Editing a nanobody against a bacterial HIT domain-containing protein

An arginine on a helix near the N terminus was the most distinctive residue of the site on this target, a bacterial HIT domain-containing protein. Around it lay acidic side chains and a hydrophobic patch of isoleucines, prolines and a valine. The binder was a 114-residue nanobody, numbered here sequentially along its chain, as is the target. All structures and outcomes below are model predictions that no experiment has checked.

Target sequence: MKDCIFCRIIKGEIPKQFDFESDVLVVFPDINPSADIHLLIVPKQHIEAIESIEKEHARLLFEVYQTVSSLVAKNNLKDNFYRVVVNGGKAQHVPHLHFHLLGGQWKKMV

Starting nanobody: QVQLQESGGGLVQAGGSLRLSCAASGSDYPIYSWGWYRQAPGKQREFVAISYGGSDFVAGSVKGRFTISRDNAKNTVYLQMNSLEPEDTAVYYCNVLTRRGSYWGQGTQVTVSA

Here is the predicted structure of the unmutated complex.
Amino acid sequence: MKDCIFCRIIKGEIPKQFDFESDVLVVFPDINPSADIHLLIVPKQHIEAIESIEKEHARLLFEVYQTVSSLVAKNNLKDNFYRVVVNGGKAQHVPHLHFHLLGGQWKKMV
Amino acid sequence: QVQLQESGGGLVQAGGSLRLSCAASGSDYPIYSWGWYRQAPGKQREFVAISYGGSDFVAGSVKGRFTISRDNAKNTVYLQMNSLEPEDTAVYYCNVLTRRGSYWGQGTQVTVSA
């Protein structure tokens, strides 16, 4: 079993208030935001990276992008700028698959 | 493998201060998270403080009294504990995370007398 900071947050070992939570994912702000809106969308299942995705994760991925759609609406990003980013390889700092929603003005690339 | 050397524990009177240190060595991968946890007798290990992503976060029960800090040149994390109370008595554990895994120190005893 892998032990990572996102797994600890999901298990409640590190207290965190979520902007959204479902049976399969959580959403919370990045601790060091790179844009006016910087939310992390994190699967509850520990999947190490994008290349670890299998057929069984199809429903999870659909829910990730449905959640992005809802967050875009909630944060009034439809008529503004936003990106959805997945970092891989050396760009991935936490070894737990997560998706960045970045909106508004960017300060730096993630 | 990462090796962690904790120090700075001991006996202190209520209201006093201690500074814990944890030095890391032997890591082939960058440490992305530095943390402190504690375990009192008969209780589960609980979160105290973490330094991650350029930001620090402490548990609500110690907010305003404990501060986490790092010295990257020494590969060391610190926990400054002020205004100590008997309820802070526990074994304090350093934890670090790399992309390879989680590594724990052996723990250092902090005892706060009334």

Each mutant was made from, and compared with, the best design so far, called the baseline. Edited positions always belong to the binder.

1. Y32->M/L97->I altered two loops. Y32, in CDR1, lay against target I5, V94 and P95, and L97, in CDR3, against target C4, I5 and R8. The predicted effect was to weaken binding, and the model could not place the mutant reliably. Both replacements were hydrophobic, so shape may have mattered, but neither edit could be blamed alone.

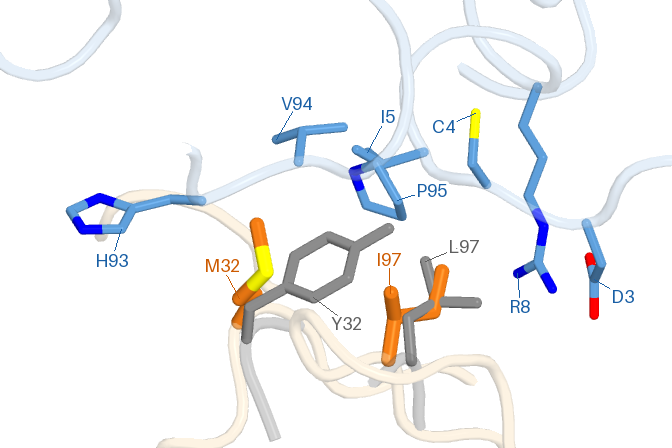
Y32->M/L97->I near target I5, R8, V94 and P95, with old side chains gray, new ones orange and target residues blue. Throughout, dashed lines are the polar contacts of just the one model drawn; only those that persist from model to model count as bonds in the text.

2. Y32->N/Y52->D replaced two tyrosines: Y32, and CDR2's Y52, which rested on target I5, I31 and V94. The pair was predicted to be detrimental to binding, and no dependable pose emerged. Small polar side chains probably made poor covers for this hydrophobic patch, and burying an aspartate's charge is costly.

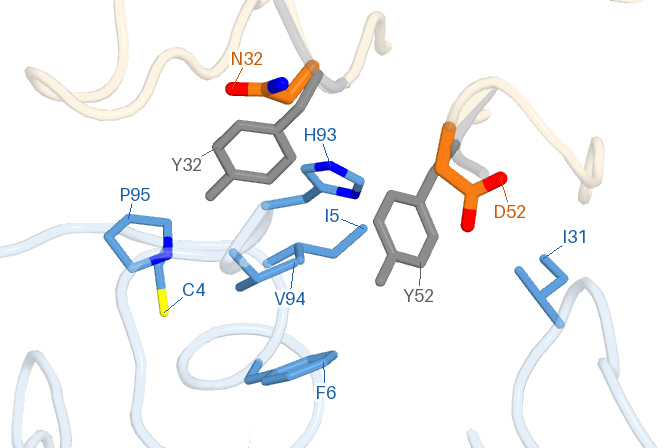
Y32->N/Y52->D overlaid on the earlier pose, near target I5, I31 and V94.

3. S102->R changed a CDR3 serine that hydrogen-bonded to target D3 and R8. The mutant was predicted to bind less strongly, and its position on the target was uncertain. Arginine might seem a good partner for D3, but it is long and would also bring a positive charge close to R8.

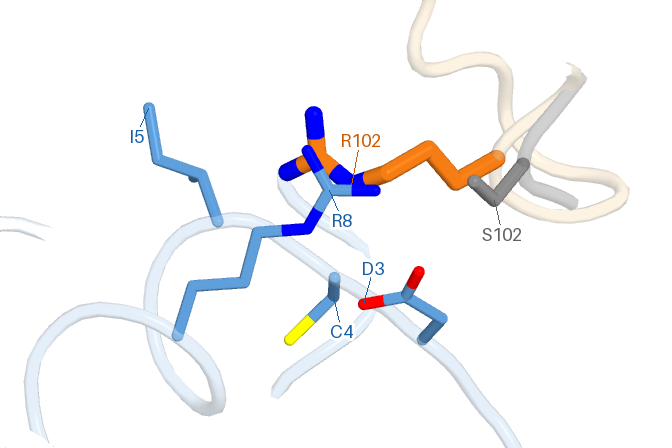
S102->R overlaid on the earlier pose, near target D3 and R8.

4. S102->H put a ring in place of the same serine between target D3 and R8. Predicted affinity fell, with no trustworthy complex to inspect. Histidine can hydrogen-bond and is usually uncharged, which suggested that size or geometry mattered here beyond charge.

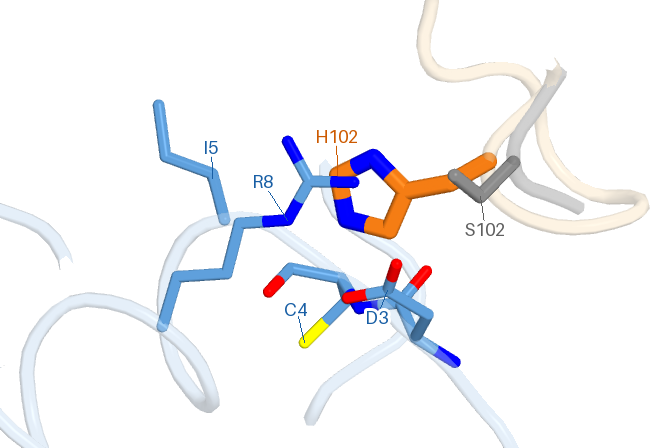
S102->H overlaid on the earlier pose, near target D3 and R8.

5. G53->F added a side chain to a CDR2 glycine that only grazed target I31 and N32. The edit left predicted binding about as it was. F53 lay against target H93 and V94, and its backbone hydrogen-bonded to target N32, but binder Y52 lost its contact with V94. The gain and loss may have cancelled, and the baseline stayed.

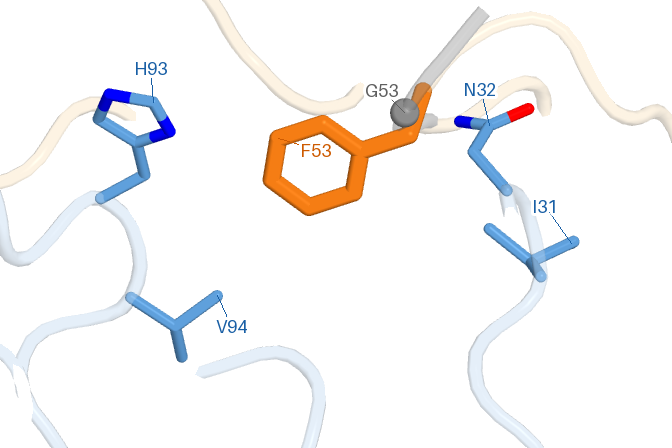
G53->F near target I31, N32, H93 and V94.

6. S102->Y moved the hydroxyl that had reached target D3 and R8 to the end of an aromatic ring. This was predicted to harm binding, and the model found no convincing arrangement. With three larger residues faring worse, the likely requirement was a hydrogen-bonding group held close to the backbone.

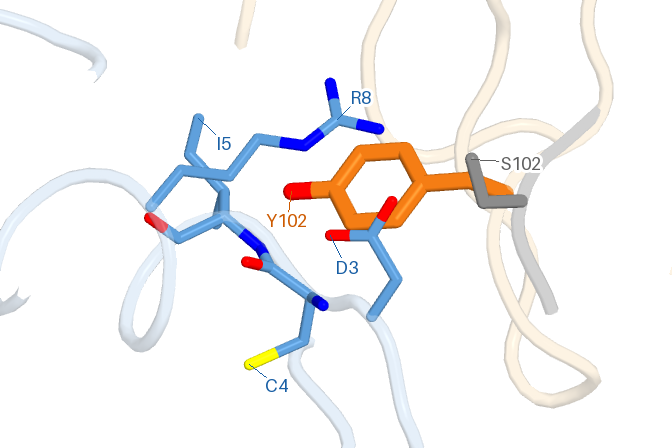
S102->Y overlaid on the earlier pose, near target D3 and R8.

7. R99->Y replaced a CDR3 arginine that leaned on target P95. The mutant was expected to bind less tightly, and its pose was unreliable. Aromatic rings often stack well on proline, so the arginine may have offered something more, such as flexible reach or charge.

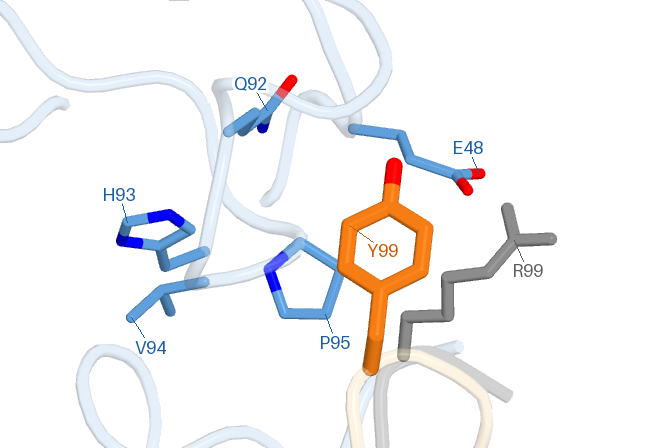
R99->Y near target E48, H93 and P95.

8. Y32->V changed only the tyrosine that spanned target I5, V94 and P95. Computed affinity dropped, and no binding mode stood out. This mutant showed that losing Y32 was enough by itself to hurt the prediction. Valine, though hydrophobic, was probably too short to bridge the helix at I5 and the loop at V94.

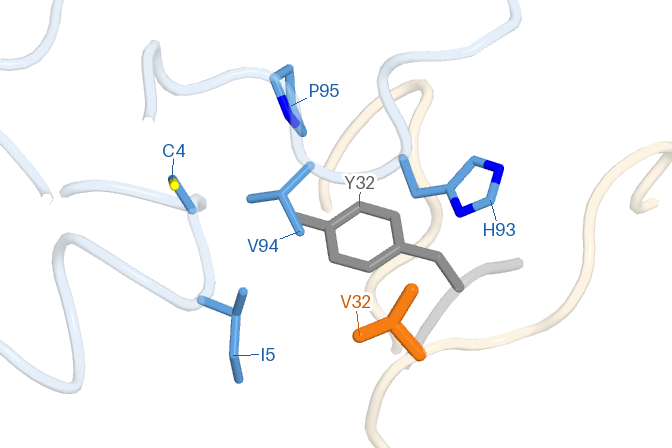
Y32->V near target I5, V94 and P95.

9. R99->P put a rigid residue where arginine had met target P95. The modelled result was weaker binding, without a credible pose. Like tyrosine, proline lacked arginine's charge and flexible chain, and it may also have bent CDR3.

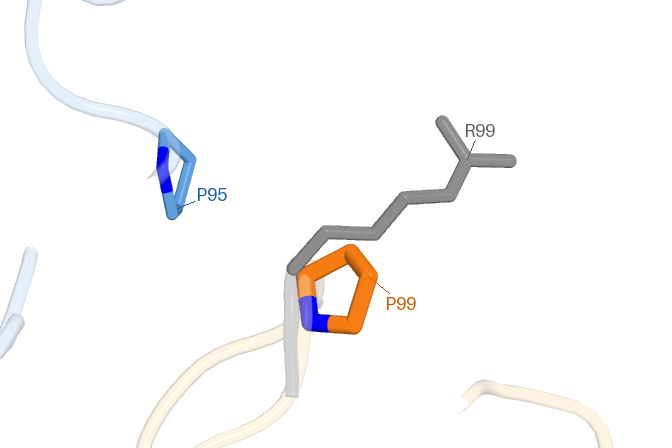
R99->P overlaid on the earlier pose, near target P95.

10. S33->A removed the hydroxyl from a CDR1 serine that just brushed target I5. The edit was predicted to benefit binding, and this mutant became the baseline. A33 made no lasting contact with the target, but other binder residues gained some: Y32 hydrogen-bonded to the backbone of target I5, I50 reached target I14, and L97 met target D3. The effect was probably indirect, with alanine letting its neighbours settle against the hydrophobic patch.

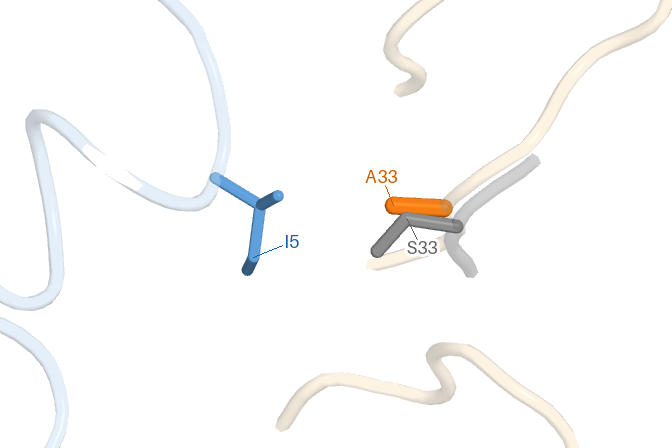
S33->A near target I5.

11. Y32->I/T98->E was built on the baseline carrying A33. Y32 now had its hydrogen bond to target I5 as well as its contacts with I5, V94 and P95, while T98 in CDR3 only skimmed target P95. The mutant was predicted to bind far less strongly, and it could not be positioned with confidence. Isoleucine offered neither ring nor hydroxyl, a plausible cause given mutant 8, although the glutamate's share was unknown.

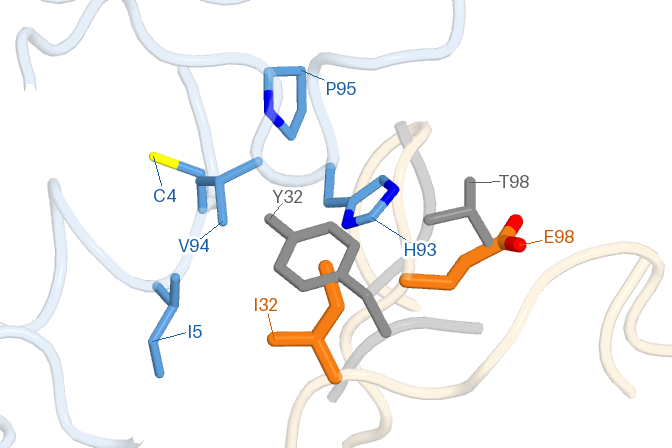
Y32->I/T98->E near target I5, V94 and P95.

12. S55->G/V58->Y modified CDR2, where S55 by now only grazed target I31 and V58 had no consistent contact. Predicted affinity rose, and both edits entered the baseline. The new residues made only faint contacts, G55 with target I31 and N32, and Y58 with target P15. However, binder G54 formed a backbone-to-backbone hydrogen bond with target I31, Y52 traded target I31 for F6, and F57 reached target I9. In CDR3, L97 lost target C4, and S102 no longer pressed against target D3. Glycine may have freed the turn to fit the target's backbone, but the two edits were not tested separately.

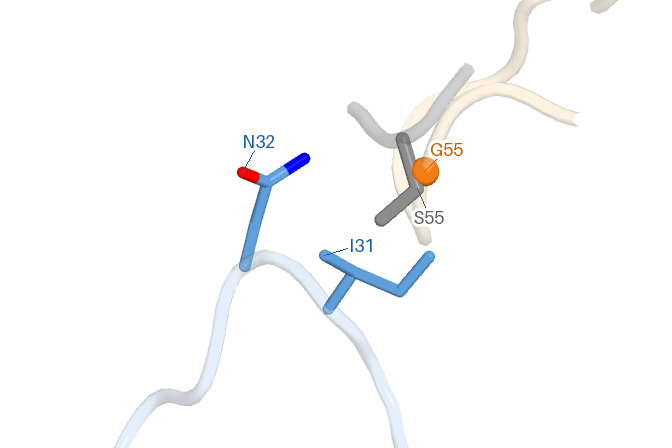
S55->G near target I31 and N32, with the old binder overlaid on the new pose.

13. G53->P/Y58->L replaced a glycine whose backbone hydrogen-bonded to target N32 and a tyrosine that brushed target P15. Predicted binding stayed about the same, so neither edit was kept. P53 retained the hydrogen bond and touched target H93, L58 made no lasting contact, and binder F57 picked up target I5. A bond made by the backbone could apparently survive a very different side chain.

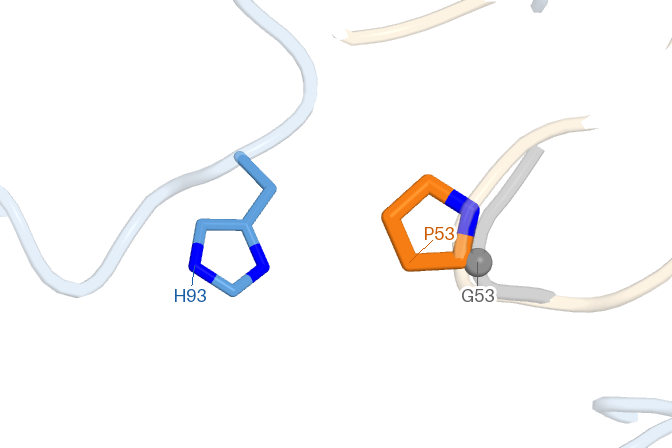
G53->P near target H93.

14. G53->T gave a small polar side chain to the same glycine beside target N32. The edit was predicted to be roughly neutral, and the baseline stood. T53 kept the backbone hydrogen bond and added nothing. As with phenylalanine and proline, the side chain here seemed to matter little.

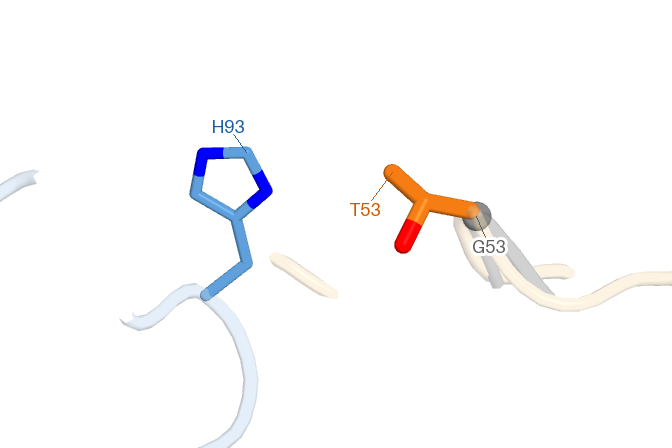
G53->T near target H93.

15. Y32->V/R99->Y combined two earlier edits on the current baseline. Y32 held target I5, V94 and P95, and R99 now showed a salt bridge to target E48 alongside its contact with P95. The mutant was expected to bind much less strongly, with no reliable pose. Each edit had been unfavorable alone, and the salt bridge suggested why both tyrosine and proline had been poor substitutes at 99.

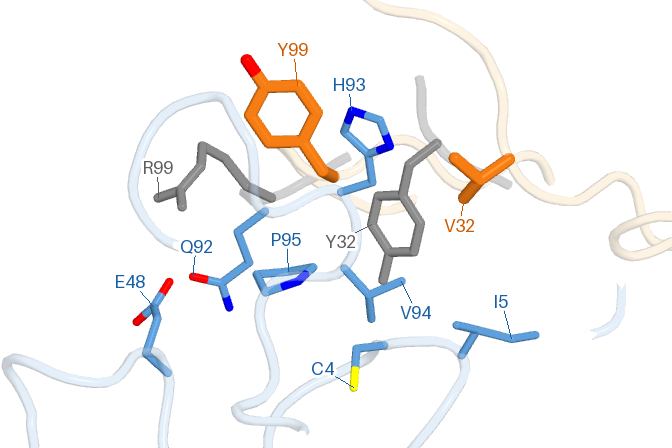
Y32->V/R99->Y near target I5, E48, V94 and P95.

16. F57->I changed a CDR2 ring that lay against target I9, I14 and K16. Modelled affinity rose, and the edit was kept. I57 touched only target I14, so the contacts did not explain the gain. The smaller side chain may simply have fitted more comfortably.

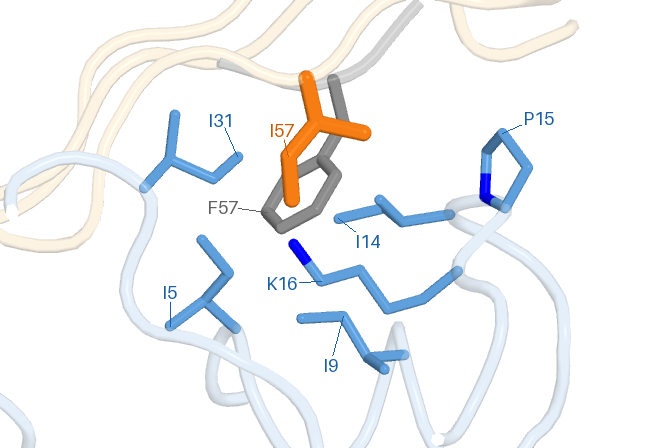
F57->I near target I9, I14 and K16.

The best design overall carried S33->A/S55->G/F57->I/V58->Y. It was predicted to bind far better than the starting nanobody, with a confidently modelled interface.

Final nanobody: QVQLQESGGGLVQAGGSLRLSCAASGSDYPIYAWGWYRQAPGKQREFVAISYGGGDIYAGSVKGRFTISRDNAKNTVYLQMNSLEPEDTAVYYCNVLTRRGSYWGQGTQVTVSA

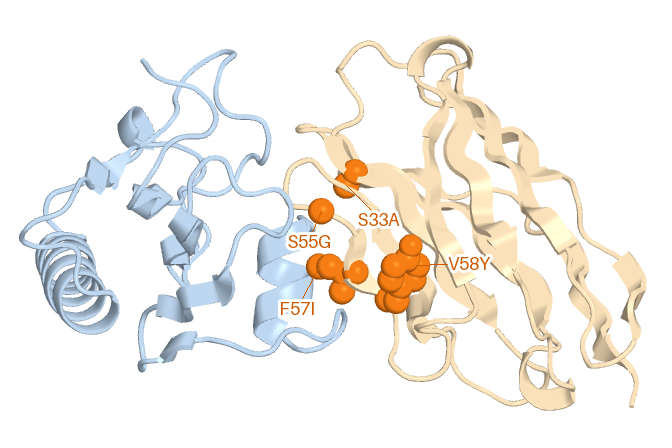
The final complex, with the target pale blue, the binder pale orange and side chains that differ from the start as orange spheres.

For this target, the predictions favored hydrophobic cover around I5 and I14, bordered by well-placed hydrogen bonds. Binder Y32 was central, spanning target I5, H93, V94 and P95 and bonding to the I5 backbone. Binder F47, I50, Y52 and L97 extended that cover, while Y37 and N95 hydrogen-bonded to target R8. These six were never edited alone, so their roles rested mainly on modelled contacts.

The predictions also favored a small serine at binder 102 beside target D3, arginine at 99 beside target P95, alanine at 33 and isoleucine at 57. In CDR2, G53 and G54 met target N32 and I31 through their backbones, and G55 with Y58 was favored as a pair. Position 53 tolerated varied side chains without gain. The changes to avoid, according to the model, were giving up the tyrosine at 32, putting bulk at 102, and exchanging the arginine at 99 for an uncharged ring.